# Fitting a minibinder to a strand edge and a helical face

The site on this target, an HTH-like domain-containing protein from Pseudomonadota, posed a mixed chemical problem. An exposed strand offered backbone groups for hydrogen bonding, while the helices beside it presented hydrophobic side chains bordered by charged ones. Facing them was a 75-residue minibinder. All structures and changes in binding described here came from computational prediction, not from experiment.

Target sequence: MNEEQAAQILRESYNEAAARREQALSIHLFGIRYAGELAALSIPEILAKAGIPASYGTEIRKGMKLAQHVVLRD

Starting binder sequence: STKRRRIIVIVSDEAPLREALARQGAIAQARRRAAGINDPGVPPSEAEIDAFIEGIIDDLARRLPNVRIEEEDLQ

In silico complex, binder last:
Amino acid sequence: MNEEQAAQILRESYNEAAARREQALSIHLFGIRYAGELAALSIPEILAKAGIPASYGTEIRKGMKLAQHVVLRD
Amino acid sequence: STKRRRIIVIVSDEAPLREALARQGAIAQARRRAAGINDPGVPPSEAEIDAFIEGIIDDLARRLPNVRIEEEDLQ
């Protein structure tokens, strides 16, 4: 996965979540789900390519840190 | 083989995780307002991040039969 692919995934989940006003939640889940792959990528570039404000970078990193303690199966 | 223990919460259903994320997000926001942090551009401190994570783990550990808790020996 590269920054363009990650940005597409994030943009789609963020846009779907907007209807329910759950954008922050979608950002946290993205960080949890893709933590391993995101470690090698530029978070600012992903946000820029997704059209999402750069301030959400911290919310992605919170999800990535949570992935060290919580594992989604299925 | 130094023994440190941490809890790893295994979640088989996303719904409890989504609920915990929403609840702990609201708590974190309320705590920031009570501390006088009204500028949304101020990033959370490491302590705030740790409290958010700890709250998620606590919520999951208390709430649901489809949540498993495992201890991991850290090397």

In the starting model, the binder's first strand paired with target H69, V71 and R73. Its first helix covered target L25, L29 and I32, and its second lay along target K62, K65 and L66.

## The paired strand and its neighboring helices

The first step combined V9→M in the binder's first strand with L21→E in its first helix, and predicted affinity fell sharply. V9 had made backbone hydrogen bonds to target H69 and V71, while L21 had nestled among target L25, H28, L29 and I32. The variant could not be placed reliably on the target. Burying a carboxylate in that largely nonpolar patch would probably be costly, although the longer methionine may also have disturbed the strand. Neither substitution was kept.

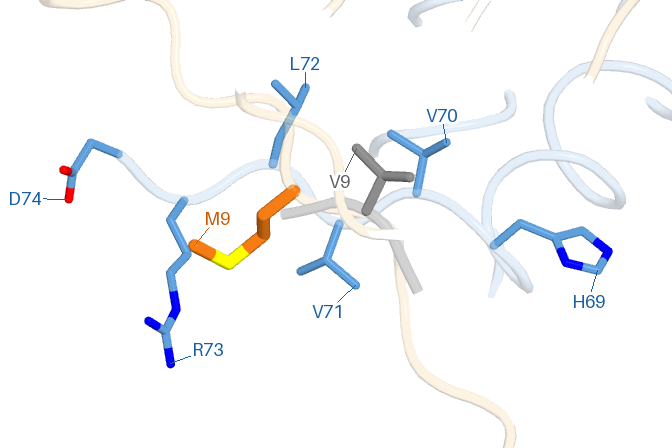
V9→M, with the variant overlaid on the earlier pose, showing the old side chain in gray, the new one in orange and target H69 through D74 in blue. In every panel, a dashed line is a polar contact in that particular model; the description keeps to bonds found in a majority of the models.

S12→E, at the end of the binder's first strand, was predicted to boost binding. Serine and glutamate alike only grazed target R73 and D74. Elsewhere, binder I8 came to rest against target H69, and binder E14 drew near the similarly charged target D74. Attraction between the new glutamate and the target arginine was plausible, but the contacts did not clearly explain the gain. This variant became the best design so far.

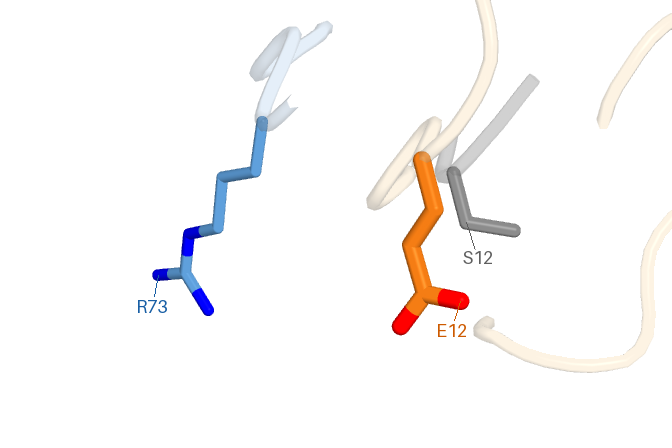
S12→E beside target R73.

Next came I56→V and D58→L in the binder's second helix, a pair computed to be favorable. The smaller valine preserved the contact with target L66, and binder position 58 had no lasting target contact before or after. Leucine generally suits a helix better than aspartate, so the benefit may have arisen within the binder, but the two effects were not separated. Both substitutions were carried forward.

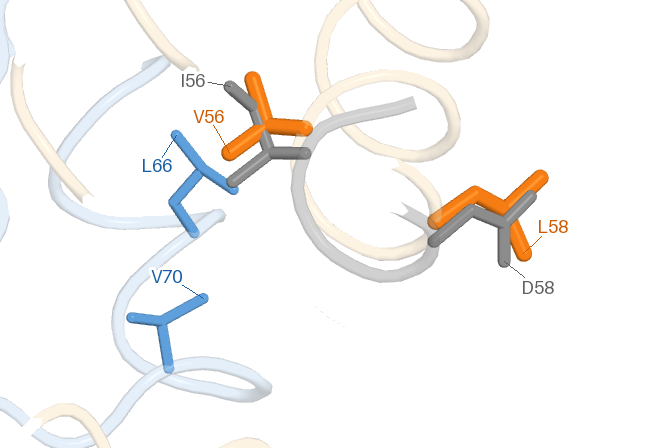
I56→V and D58→L with target L66 and V70.

## Along the strand edge

With R6→P and I10→M in its first strand, the binder was predicted to bind worse. R6 had leaned on target H69 and hydrogen-bonded to the backbone of target Q68; proline did neither. Methionine still lay against target V71 and R73. Binder I8 also lost its contact with target H69, although binder I7 gained a hydrogen bond to that residue and binder E46 a salt bridge to target K65. Proline, which lacks a backbone NH and fits strands poorly, was the likelier cause. The pair was dropped.

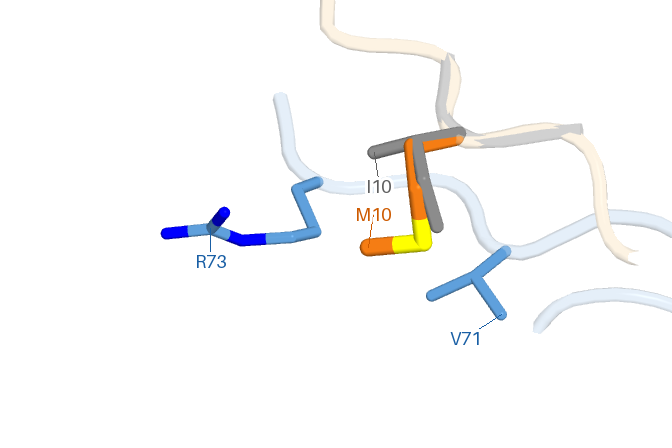
I10→M next to target V71 and R73.

D13→G, in the loop after that binder strand, left predicted affinity about where it was. Aspartate had only brushed target L72, whereas glycine formed a backbone hydrogen bond with target R73. New contacts also joined binder I7 to target H69, binder E12 to target R73, and binder E46 to target R61. Glycine's flexibility may have offset these additions, and the best design so far stayed unchanged.

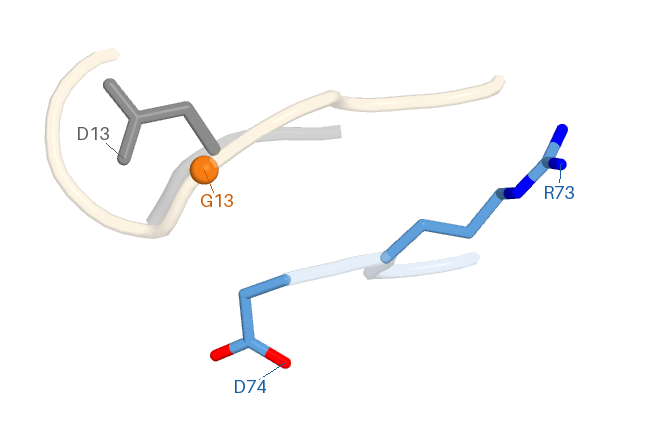
D13→G near target R73 and D74.

The strand substitutions I8→T and V11→I were together predicted to be harmful. Binder residue 8 shifted from target H69 to V71, and binder R6 also stopped resting on that histidine. Isoleucine at binder position 11 kept the backbone bonds to target V71 and R73 and touched V70 as well as L72, while binder E70 gained a salt bridge to target R73. Reduced cover of the histidine or crowding by the larger isoleucine could have outweighed those gains. Neither change was retained.

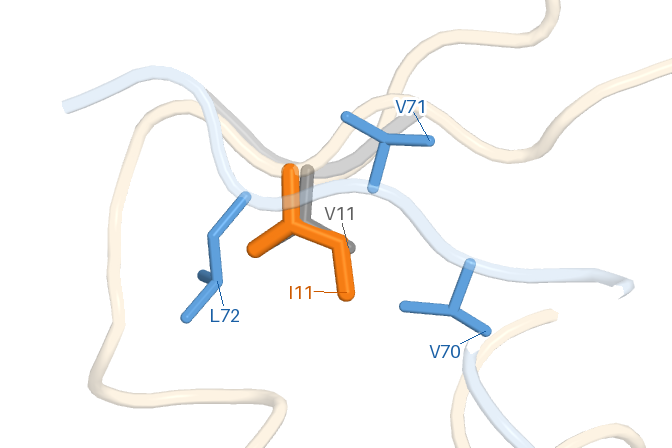
V11→I against target V70, V71 and L72.

Predicted affinity fell when R6→A was paired with I10→K. Alanine lost the hydrogen bond to target Q68 and scarcely reached H69. Lysine gave up isoleucine's packing on target V71 and R73, and brought a positive charge into the neighborhood of that arginine. Either loss could have mattered, and new salt bridges from binder E46 to target R61 and K65 apparently did not compensate. The variant was set aside.

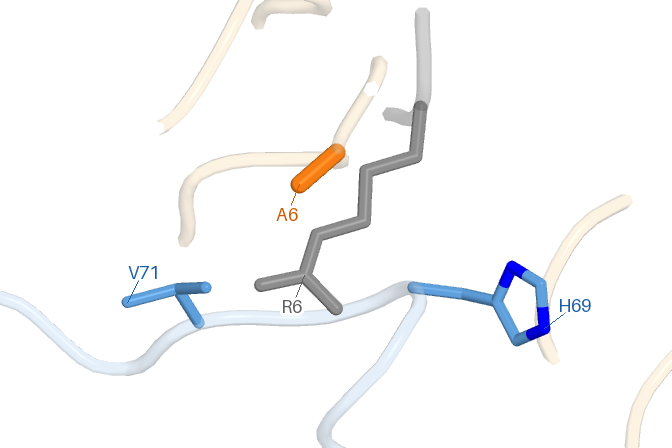
R6→A near target H69 and V71, with the old binder overlaid on the new pose.

## The second helix, strand and loops

V9→Y in the binder's strand and I53→W in its second helix were computed to be strongly unfavorable. V9 had paired with target H69 and V71, and I53 had fitted against target K65 and L66. No dependable arrangement of the complex emerged, so the new contacts were unknown. The large aromatic rings may have needed more room than the interface offered, though neither could be blamed individually. Both were discarded.

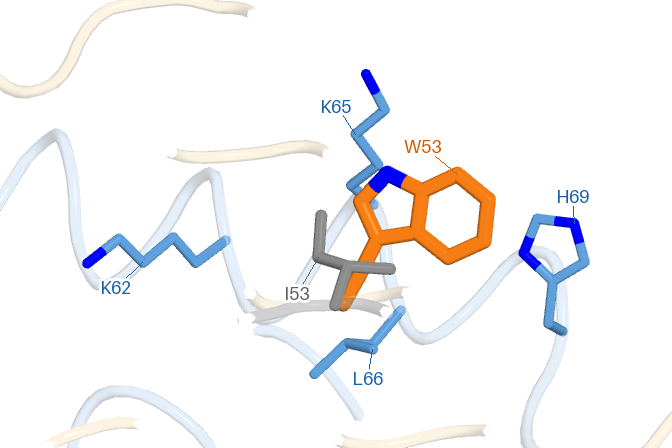
I53→W with target K62, K65, L66 and H69.

When D13→G was combined with I53→V, predicted affinity rose. Glycine again bonded to the backbone of target R73, accompanied by the same added contacts from binder I7, E12 and E46. Valine held on to target K65 and L66 and also met K62. Since the glycine alone had been neutral on the same background, the valine appeared to make the difference, by itself or in concert with it. Its shorter side chain may have let the helix settle against the nonpolar stems of the target lysines. Both substitutions entered the best design so far.

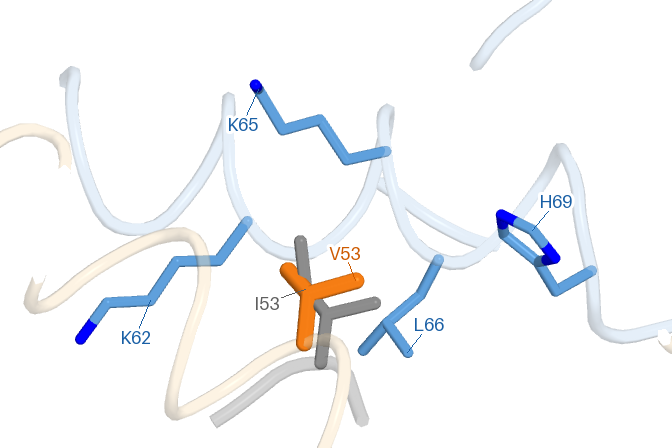
I53→V with target K62, K65, L66 and H69.

Two loop substitutions, G13→D and P43→E, were predicted to be harmless but brought no gain. Restoring aspartate removed the backbone bond to target R73, along with binder E12's packing on that residue. Glutamate at binder position 43 reached target S55 and T58, where proline had made no persistent contact. The effects may have canceled, or both may have been small. The pair was not adopted.

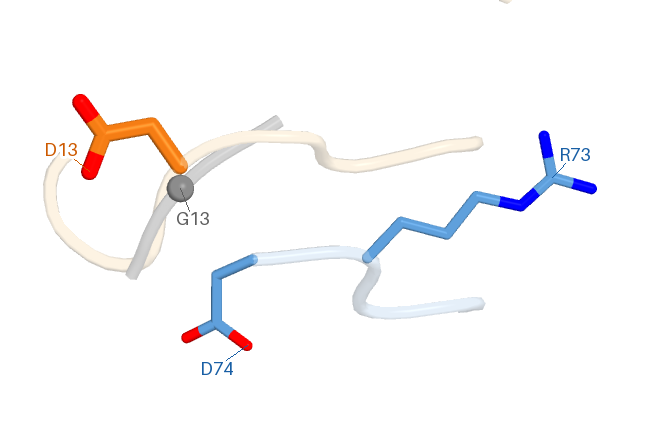
G13→D beside target R73 and D74.

## The helical face and its charged rim

E14→D, in the binder's first helix, made little difference to predicted binding. The shorter acid kept the salt bridge to target R33 and remained near the negative charge of target D74, while its packing moved from target L29 to L72. Binder L60 lost touch with target V70. Preserving the charge pair may have mattered more than side-chain length. Glutamate stayed in the design.

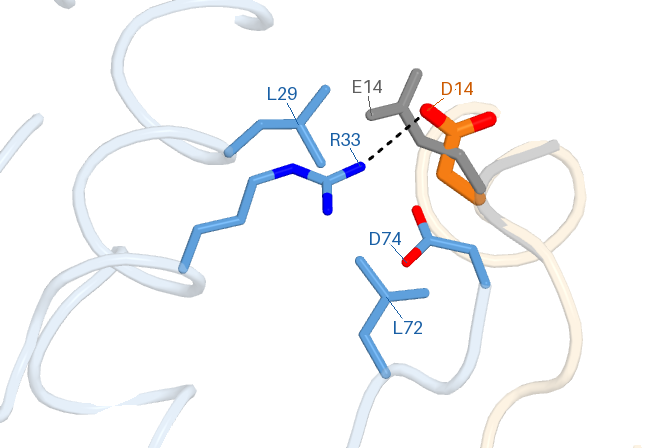
E14→D among target L29, R33, L72 and D74.

R18→V in the binder's first helix and I57→S in its second were predicted to diminish binding. Arginine had formed a salt bridge with target E22 and stretched across target L25 and L29. Valine escaped the nearby positive charge of target R20 but retained only the L29 contact. Serine hardly reached target H69, which isoleucine had covered, and binder I7, L17 and V53 each lost a contact too. Shortening both side chains probably loosened the fit, and the variant was dropped.

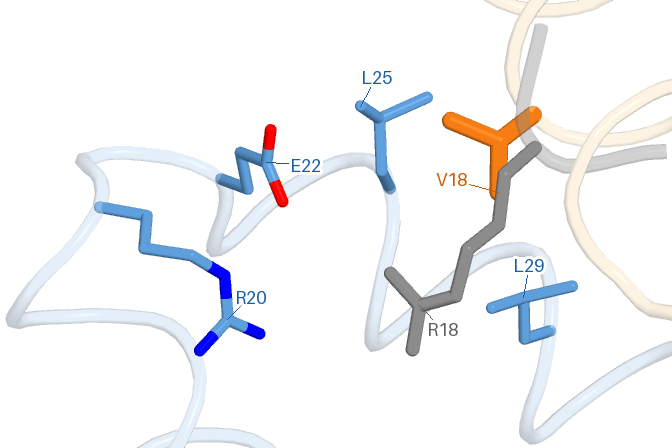
R18→V facing target R20, E22, L25 and L29.

A22→W, further along the binder's first helix, was computed to be neutral. Alanine had only skimmed target L25, whereas tryptophan lay against it. There seemed to be room for a large ring here, but the extra contact brought no predicted advantage, so alanine remained.

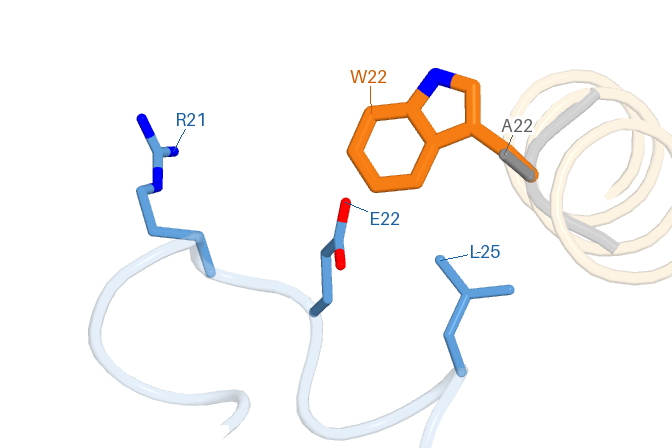
A22→W near target R21, E22 and L25.

## Where strand and helices meet the target

Introducing R6→E in the binder's strand and V56→M in its second helix was predicted to be very harmful. Glutamate lost the packing on target H69 and made only glancing contact with target Q68. Methionine still touched target L66, but binder E12, L17 and V53 lost their packing on target R73, V70 and K62, respectively. These scattered losses suggested a shift in the whole fit, caused by the charge reversal, the longer methionine or both. Neither was kept.

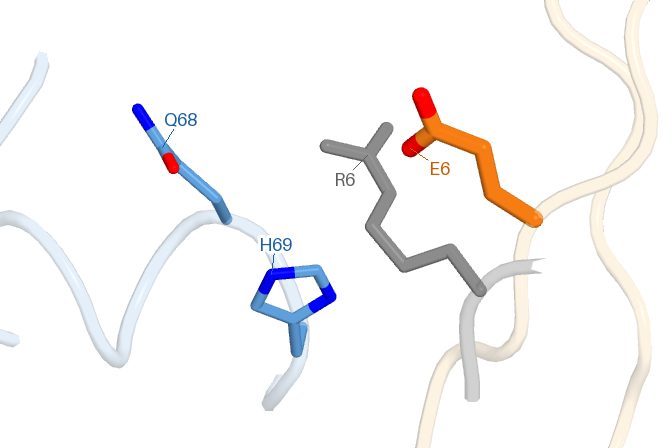
R6→E beside target Q68 and H69.

Predicted affinity held steady with T2→S, near the binder's N terminus, and A28→F, in its first helix. Residue 2 had no stable contact with the target in either form. Phenylalanine reached target K62, which alanine had not, while binder V53 lost its own contact with that lysine. One contact may simply have replaced another, and the best design so far stood.

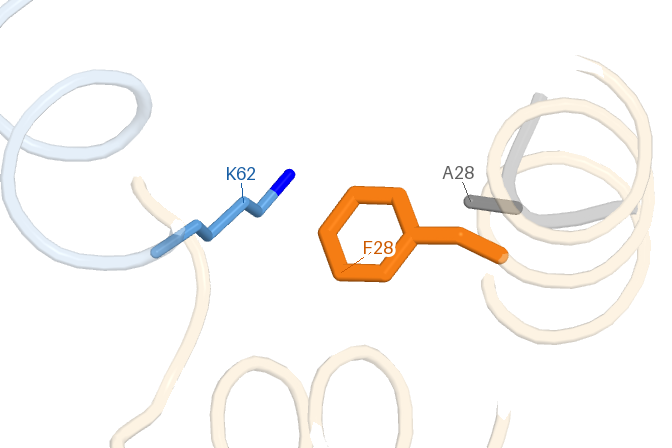
A28→F next to target K62.

G13→K in the binder's loop and L17→I in its first helix were predicted to be harmless. Lysine forfeited the backbone bond to target R73, and binder E12 no longer rested on that arginine. Isoleucine lost target I32 but kept L29, V70 and L72. Most of the hydrophobic cluster therefore survived, and the loop's hydrogen bond again appeared dispensable. Without a gain, the pair was not carried forward.

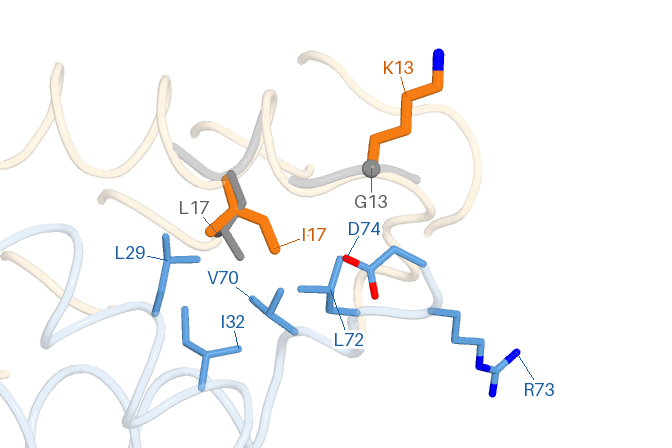
L17→I and G13→K with target L29, I32, V70, L72, R73 and D74.

With R6→L and I10→M in its strand, the binder was predicted to bind about as well as the best design so far. Leucine preserved the packing on target H69. Methionine kept target V71 but lost R73, and binder L60 slipped off target V70. The same methionine had accompanied a predicted loss when paired with proline, albeit on an earlier background. This suggested that covering the target histidine mattered more at binder position 6 than carrying a positive charge. The substitutions were not adopted.

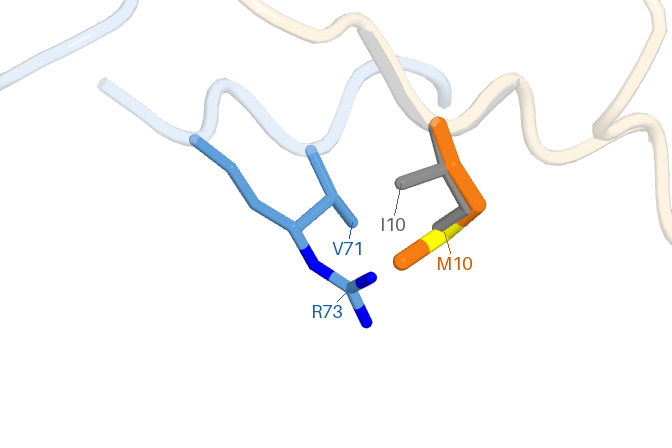
I10→M alongside target V71 and R73.

## The whole interface

The best design overall carried S12→E, D13→G, I53→V, I56→V and D58→L. It was predicted to bind far better than the start, and its interface was modelled with confidence.

Final binder sequence: STKRRRIIVIVEGEAPLREALARQGAIAQARRRAAGINDPGVPPSEAEIDAFVEGVILDLARRLPNVRIEEEDLQ

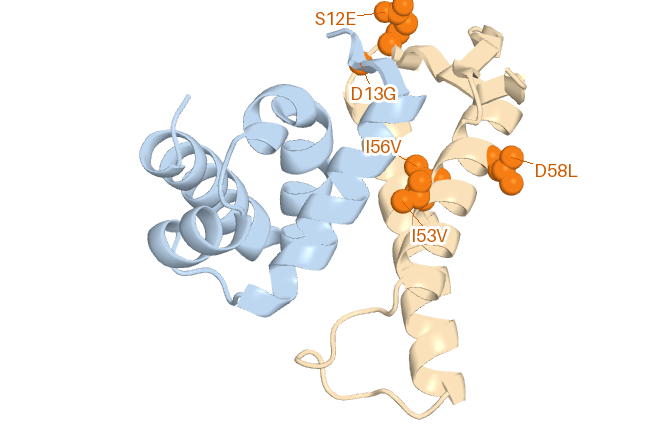
The final complex, with the target in pale blue, the binder in pale orange and the side chains that differ from the start as orange spheres.

The predictions favored a binder whose strand paired with target H69, V71 and R73 through the backbones of V9 and V11. Around that pairing, they favored a side chain at binder position 6 able to cover target H69, such as arginine or leucine, and nonpolar residues at 8 and 10. Glutamate suited binder position 12, where it formed a salt bridge with target R73 in the final model.

On the helical face, the favored designs placed aliphatic residues at binder positions 17 and 21 over the patch around target L29, compact valines at 53 and 56 against target L66, and isoleucine at 57 against target H69. At the rim, binder E14, R18, E46 and D50 paired with target R33, E22, R61 and K65, respectively. Binder positions 13, 22, 28 and 43 tolerated the changes tried.

The warnings all came from paired substitutions, so each remained tentative. The predictions argued against a charge at binder position 21 or lysine at 10, bulky residues at 9 and 53, and proline, alanine or glutamate at 6. They also disfavored threonine at 8 with isoleucine at 11, methionine at 56 alongside glutamate at 6, and shortening 18 and 57 together. Overall, they favored a close nonpolar fit beside an intact strand pairing, and extra contacts alone did not reliably raise predicted affinity.